The target was D,D-heptose 1,7-bisphosphate phosphatase from Bacillales: MKAFFLDRDGVINESHHVNRAKDLVLLPGVPEAIRMLGELGYETFVVTNQGGVGLGYMTKRDLERIHRYMKQLIEEGGGKLREIRACIHKPRHGCGCRKPKPGMLLDLIMRYDIDRTQSFMVGDRDVDIEAGQAASVRAVFIGEKAPAGIEPDFVYPSLYEAVKELHNQGILQA

The starting design was an 80-residue minibinder: QKLTIEEKIKRLDKLSDQAVQLKHSDKNPSKEFEKVLHRFFDAYERFAEKVDKGASDEEINEFFELANELFKKLEKLANQ

A model of the two together, with the target as the first chain:
Amino acid sequence: MKAFFLDRDGVINESHHVNRAKDLVLLPGVPEAIRMLGELGYETFVVTNQGGVGLGYMTKRDLERIHRYMKQLIEEGGGKLREIRACIHKPRHGCGCRKPKPGMLLDLIMRYDIDRTQSFMVGDRDVDIEAGQAASVRAVFIGEKAPAGIEPDFVYPSLYEAVKELHNQGILQA
Amino acid sequence: QKLTIEEKIKRLDKLSDQAVQLKHSDKNPSKEFEKVLHRFFDAYERFAEKVDKGASDEEINEFFELANELFKKLEKLANQ
Repeated sequence: MKAFFLDRDGVINESHHVNRAKDLVLLPGVPEAIRMLGELGYETFVVTNQGGVGLGYMTKRDLERIHRYMKQLIEEGGGKLREIRACIHKPRHGCGCRKPKPGMLLDLIMRYDIDRTQSFMVGDRDVDIEAGQAASVRAVFIGEKAPAGIEPDFVYPSLYEAVKELHNQGILQA
Repeated sequence: QKLTIEEKIKRLDKLSDQAVQLKHSDKNPSKEFEKVLHRFFDAYERFAEKVDKGASDEEINEFFELANELFKKLEKLANQ
């Protein structure tokens, strides 16, 4: 199995004000990008830090509602998510799952027998690149320029551009 | 007064608890309150990440001060 691991905030949705499903706004071209990945034989996963649950300002049920709505919007555009993994621990909890630790990626890789060499981690922050590389997965930074001291394998302005350009360059093999 | 990193952590933990209480006490919060609340917790999370990475005092303090500013704004909105 070959996979794309996507951060949620700043990759799938706008990174502001997502306490309720109605606050979720998809970034342009996200469902289409995920559909294209599926057509190329990639399974798509979400790997997100959602420490608001552990901090107490959001419930697990609130997060579940948000993710159900996100999945619905993506499916309406023809995309499919295999699994959504969230670290719900507050910062400094000492867990193994909160990015930049690779725990969520390593668990998915083991459970689905994912080929790391054909797989990608996509994120808009240094912690995403670090988590992907710690799991030996090529890392795609979403933004204008990668943070200093971090060396992602690729840099693109959006998930849609990343998928389109990686495909056009023959890097995404069906 | 300069706070140690550990004192800054305790300060933001206290403000986090207070922010949750403010949210709980308002059954129909304004859009602006919700926006500021989210920004406050994002600043707290970024502060914690910078501490864990051993970032510079300047980087750590940037998010500490941002979280304090957002909390003051949150209190003001809660008292409207």

The site lay mostly on loops, which presented the target's H16, H17, N19, Y57 and P91 along with R20, R92, R98 and R125. Nearby helices added L55, D126, V127 and E130. The binder met this surface mainly with its second helix. Each trial altered the best design so far, called the parent. All structures and binding outcomes here were computed, and none was measured.

The first trial, E to H at position 45, was computed to be strongly negative for binding. In the second helix, E45 had packed against the target's P91 and formed a salt bridge with R98. Histidine cannot supply that negative charge, which may be why the variant found no reliable binding position.

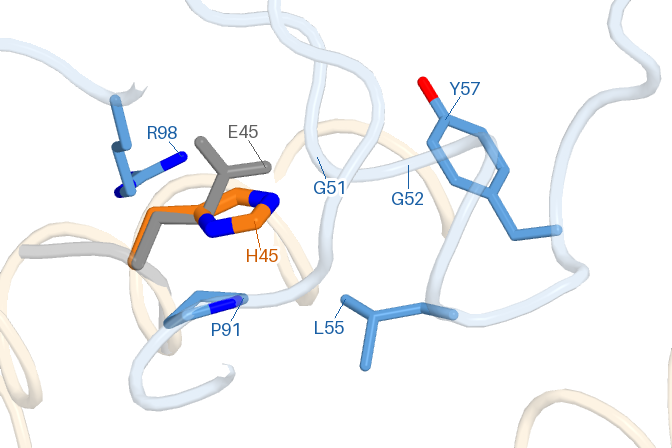
E to H at position 45 near the target's P91 and R98, with the old side chain gray, the new one orange and target residues blue. Each close-up shows one of several predicted models, with close polar atoms joined by dashes; the text follows the consensus of the predictions, so the two can differ.

The short version for K to R at position 35: likely no change in predicted binding. This second-helix lysine only grazed the target's H17, and arginine made no lasting contact, so little seemed to be at stake.

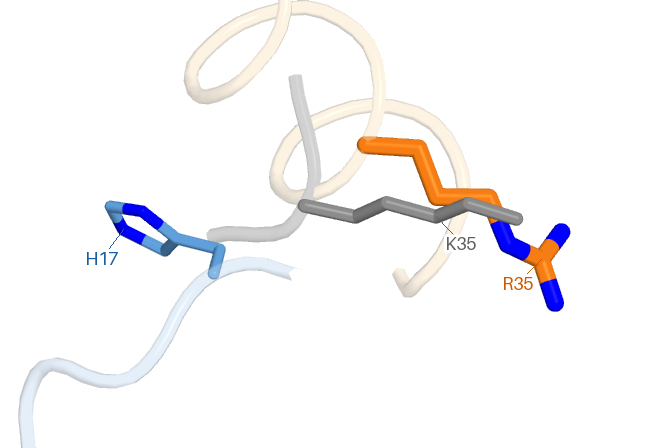
K to R at position 35, with the target's H17.

Relative to the parent, K to Y at position 23 strengthened the predicted association. From the first helix, lysine had rested against the target's Y57. Tyrosine kept that contact and added a hydrogen bond to N19, plausibly because it offers both a ring and a hydroxyl. The binder's E34 also gained a salt bridge with the target's R20, while A48 slipped off P91. This variant became the parent.

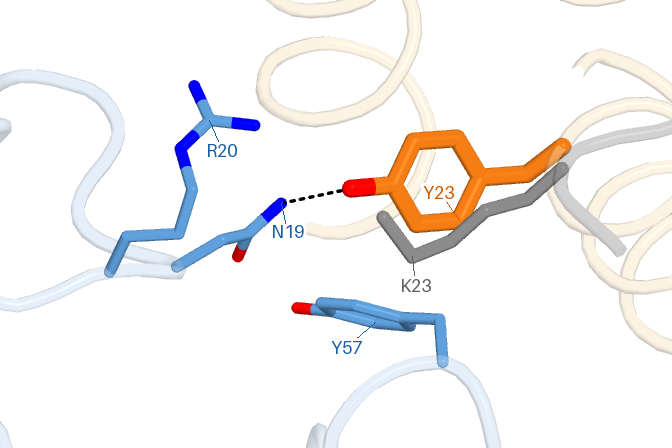
K to Y at position 23, with the target's N19, R20 and Y57.

From what the model said, I to M at position 9 with D to G at position 52 likely diminished binding. Methionine reached from the first helix to pack on the target's R92, and the binder's D13 picked up a salt bridge there. Glycine, however, gave up D52's own bridge to R92 and tends to loosen helices. Either substitution could have been responsible.

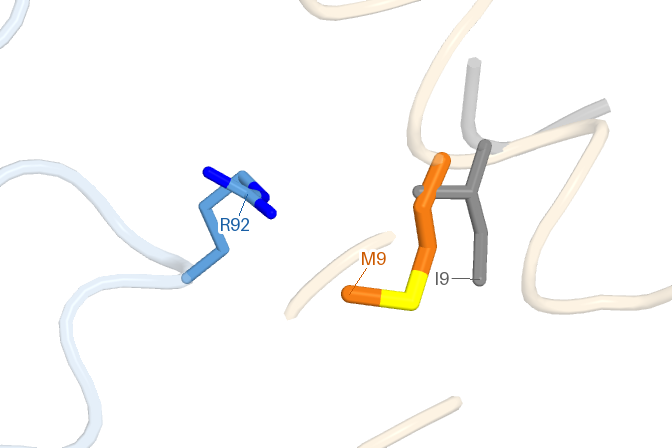
I to M at position 9, with the target's R92.

E to L at position 34 with Y to I at position 44 was computed to be sharply negative for binding. E34 had touched the target's H17 and paired with R20, while Y44, further along the second helix, lay against P91. A charge and an aromatic ring vanished together, and the model could no longer place the binder with confidence.

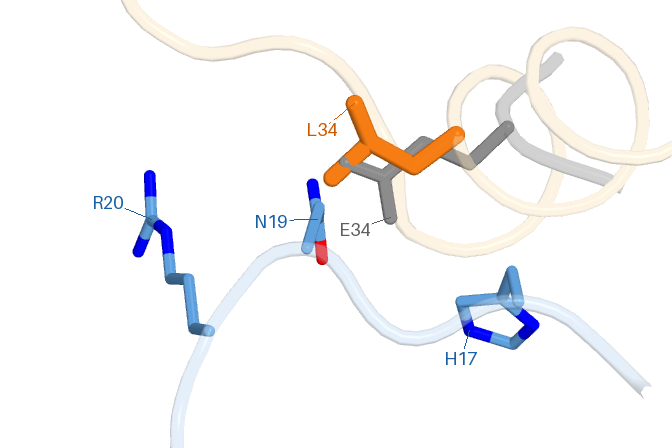
E to L at position 34, with the target's H17, N19 and R20.

For E to Q at position 34 alone, the short version was likely worse binding in the model. Glutamine has nearly the shape of glutamate but no charge, and it held on to neither the target's H17 nor R20. That pointed to the charge as the useful feature.

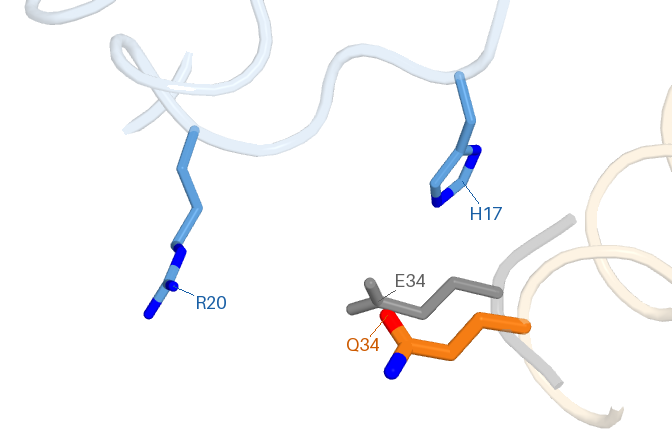
E to Q at position 34, with the target's H17 and R20.

Compared with the parent, E to K at position 45 greatly weakened the predicted association. Lysine put a positive charge where glutamate had paired with the target's R98, and no dependable complex emerged. Together with the histidine result, this suggested a need for an acid here.

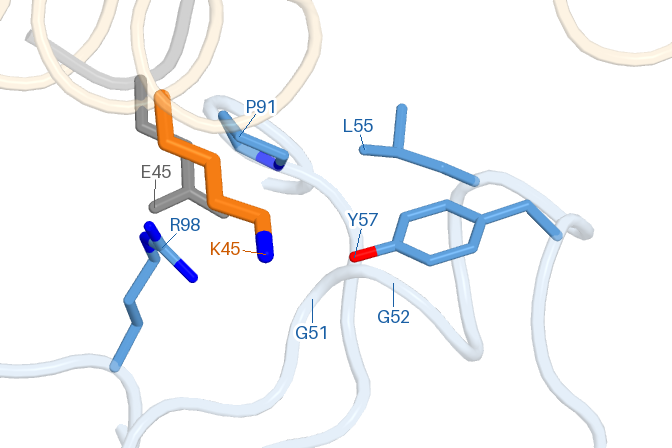
E to K at position 45, with the target's P91 and R98.

By the model's estimate, I to D at position 9 with S to L at position 16 likely reduced binding. Both first-helix positions had been marginal and both gained contacts: aspartate formed a salt bridge with the target's R92, and leucine packed on L55. Those contacts did not explain the decline.

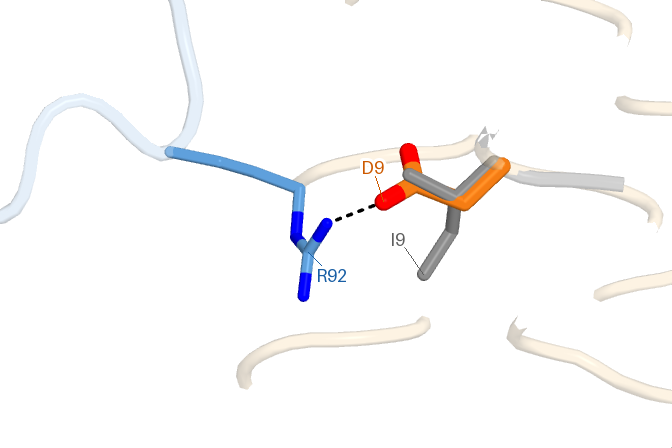
I to D at position 9, with the target's R92.

F to R at position 41 was computed to be strongly positive for binding. In the middle of the second helix, phenylalanine had packed on the target's L55 and Y57. Arginine gave up L55 but kept Y57, packed on H17, and hydrogen-bonded to H17 and N19. Its long stem and polar tip seemed to suit a patch that mixes rings with hydrogen-bonding groups. The binder's V20 also settled against the target's G56 and Y57, and Y23 against N19, though E45 left P91. This became the new parent.

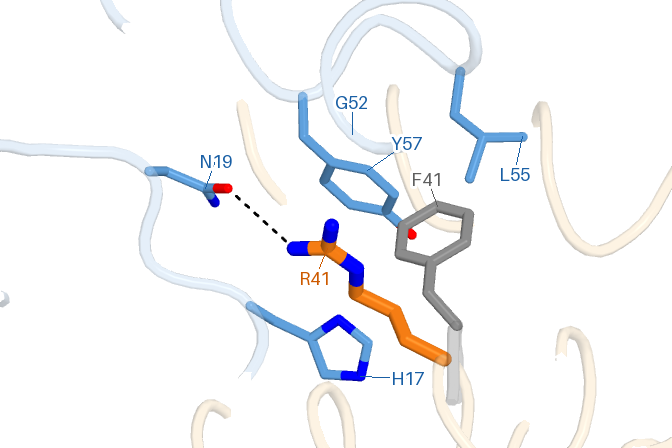
F to R at position 41, with the target's H17, N19, L55 and Y57.

D to A at position 42 came down to likely no change in predicted binding. Both side chains merely brushed the target's H17, so this acid, though next to the binder's R41, appeared dispensable.

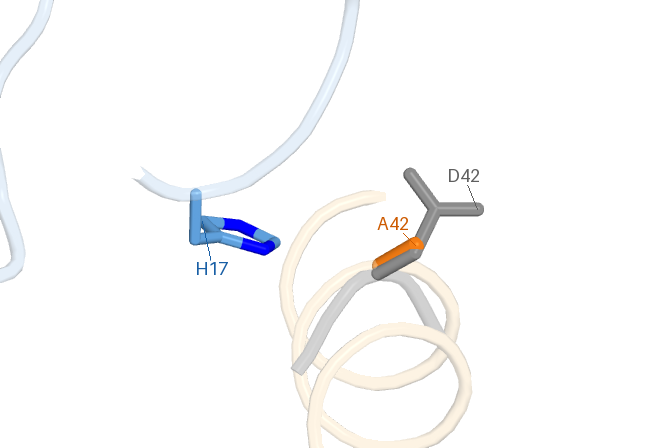
D to A at position 42, with the target's H17.

Relative to the parent, R to I at position 41 with A to R at position 48 severely weakened the modelled association. Isoleucine still touched the target's Y57 but could not hydrogen-bond to H17 or N19. Further along the helix, the new arginine packed on the target's P91 and R92, bringing two positive charges close together. Both substitutions were plausible liabilities.

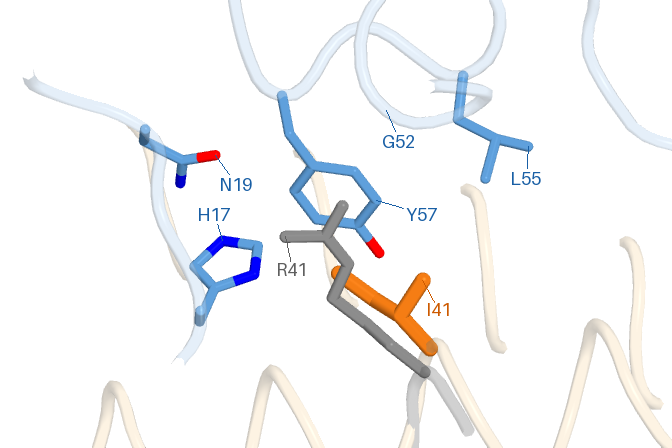
R to I at position 41, with the target's H17, N19 and Y57.

From what the model said, I to L at position 9 likely had no effect on binding. Leucine packed against the target's R92 where isoleucine had hardly reached it, but the extra contact apparently counted for little.

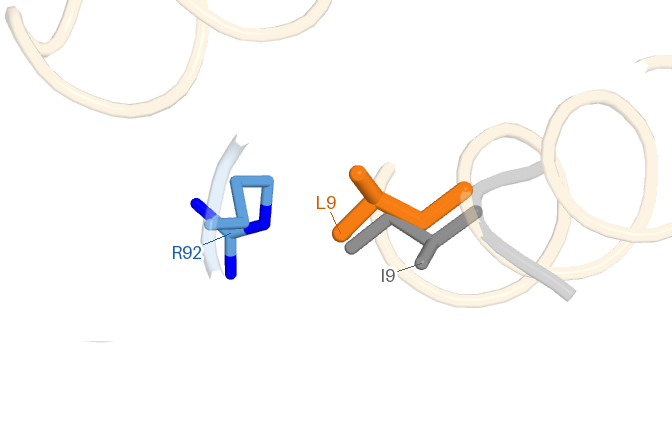
I to L at position 9, with the target's R92.

V to Y at position 20 with Y to K at position 44 was computed to be heavily negative for binding. V20 had fitted against the target's G56 and Y57, where a large ring may have been too bulky. Lysine removed the ring that lay on the target's L55 and P91 and added positive charge near an arginine-rich surface. No convincing binding position remained, and the two effects could not be separated.

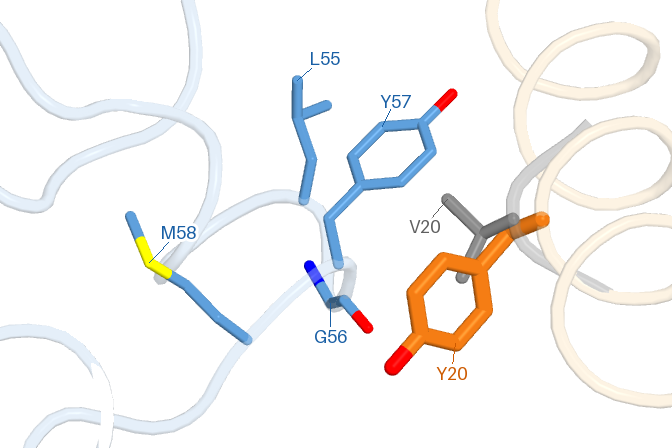
V to Y at position 20, laid onto the parent's pose, with the target's L55, G56 and Y57.

The short version for A to H at position 19 with E to D at position 49: likely much worse binding in the prediction. Histidine, in the first helix, gained packing and a hydrogen bond with the target's Y57. The shorter acid at 49 traded the target's R125 and V127 for a salt bridge with R98. Meanwhile the binder's L37 lost the target's Y57, and Y44 lost L55 and P91, suggesting a shifted fit that new contacts elsewhere did not repay.

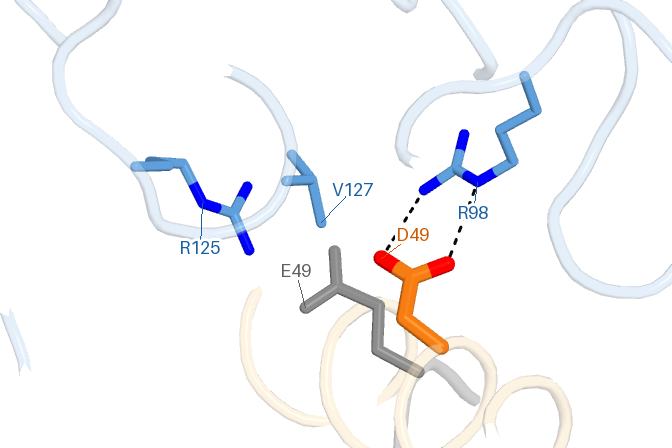
E to D at position 49, with the target's R98, R125 and V127.

Against the parent, A to K at position 19 greatly weakened the predicted association. Lysine, like alanine, only skimmed the target's Y57, so the contacts left the drop unexplained. Both larger residues tried here appeared in much poorer designs, hinting that small was safer.

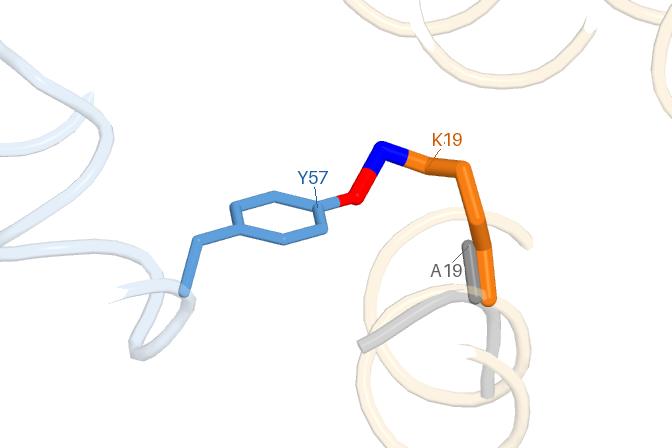
A to K at position 19, with the target's Y57.

According to the model, L to A at position 12 with A to S at position 48 likely enhanced binding. Position 12, in the first helix, made no stable target contact in either form. Serine kept alanine's packing on the target's R92 and added a hydrogen bond, with little extra bulk and no charge. R92 also gained a hydrogen bond from the binder's Y44 and exchanged its salt bridge with D52 for one with D13, while the binder's E45 hydrogen-bonded to the target's H17. Neither substitution was tested alone, and both were carried forward.

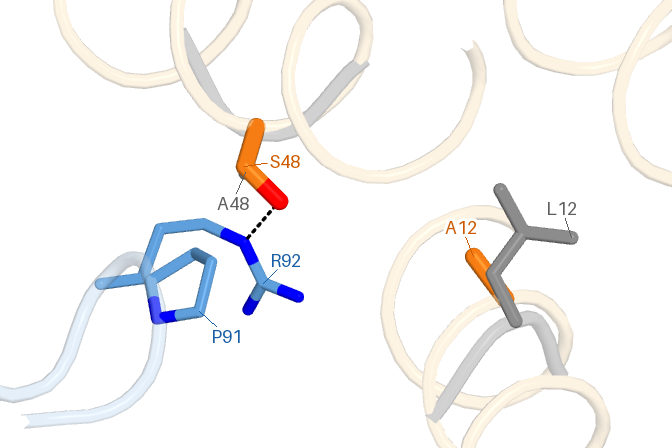
A to S at position 48 and L to A at position 12, with the target's P91 and R92.

L to K at position 37 was computed to be negative for binding. Lysine still packed on the target's Y57 from the second helix, but its neighbors rearranged. The binder's H38 lost its packing on the target's H16 and its hydrogen bond to H17, and Y23 stopped packing on N19. New polar contacts from the binder's R41, D42 and E45 evidently did not compensate, so an uncharged leucine seemed the better partner for Y57.

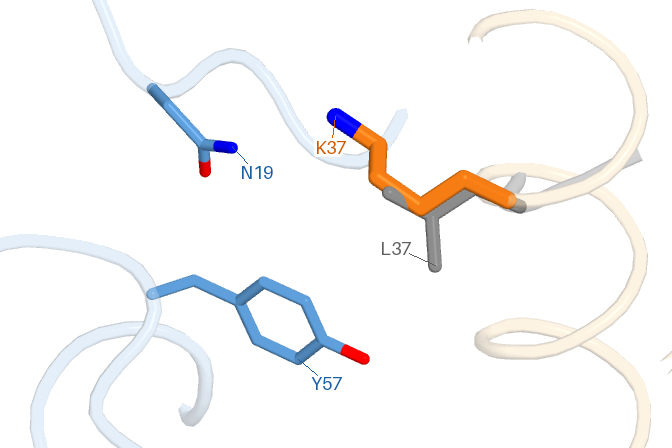
L to K at position 37, with the target's N19 and Y57.

The best design carried L to A at position 12, K to Y at position 23, F to R at position 41 and A to S at position 48. It had a confidently modelled interface and was predicted to bind far better than the start: QKLTIEEKIKRADKLSDQAVQLYHSDKNPSKEFEKVLHRFRDAYERFSEKVDKGASDEEINEFFELANELFKKLEKLANQ

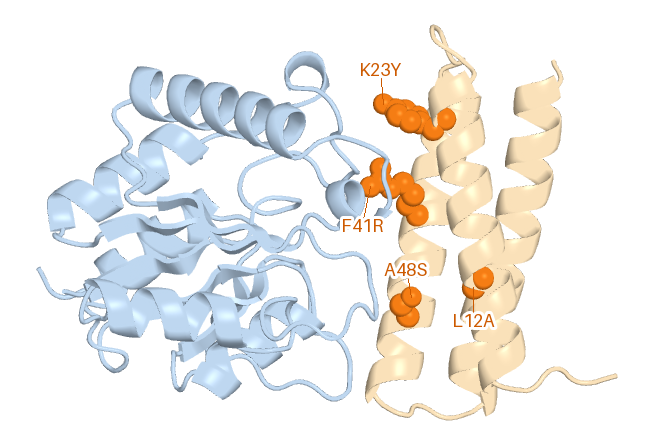
The final complex, with the target pale blue, the binder pale orange and the side chains that differ from the start as orange spheres.

The predictions favored a binder that surrounded the target's Y57 while hydrogen-bonding to H17 and N19. Arginine at 41 and tyrosine at 23 combined packing with hydrogen bonds and gave the clearest single gains, supported by V20, H24, L37 and H38. They also favored glutamate at 34, facing the target's R20, and at 45, even though its partner changed from R98 to H17.

With less certainty, since these positions changed only in pairs, they favored tyrosine at 44 against the target's L55 and P91, a small polar residue at 48 beside R92, and glutamate at 49 reaching R125. The things to avoid were losing the acid at 34 or 45, putting lysine at 19 or 37, and probably adding bulk at 20 or positive charge at 48. Positions 9, 35 and 42 tolerated the single substitutions tried, but offered no predicted gain.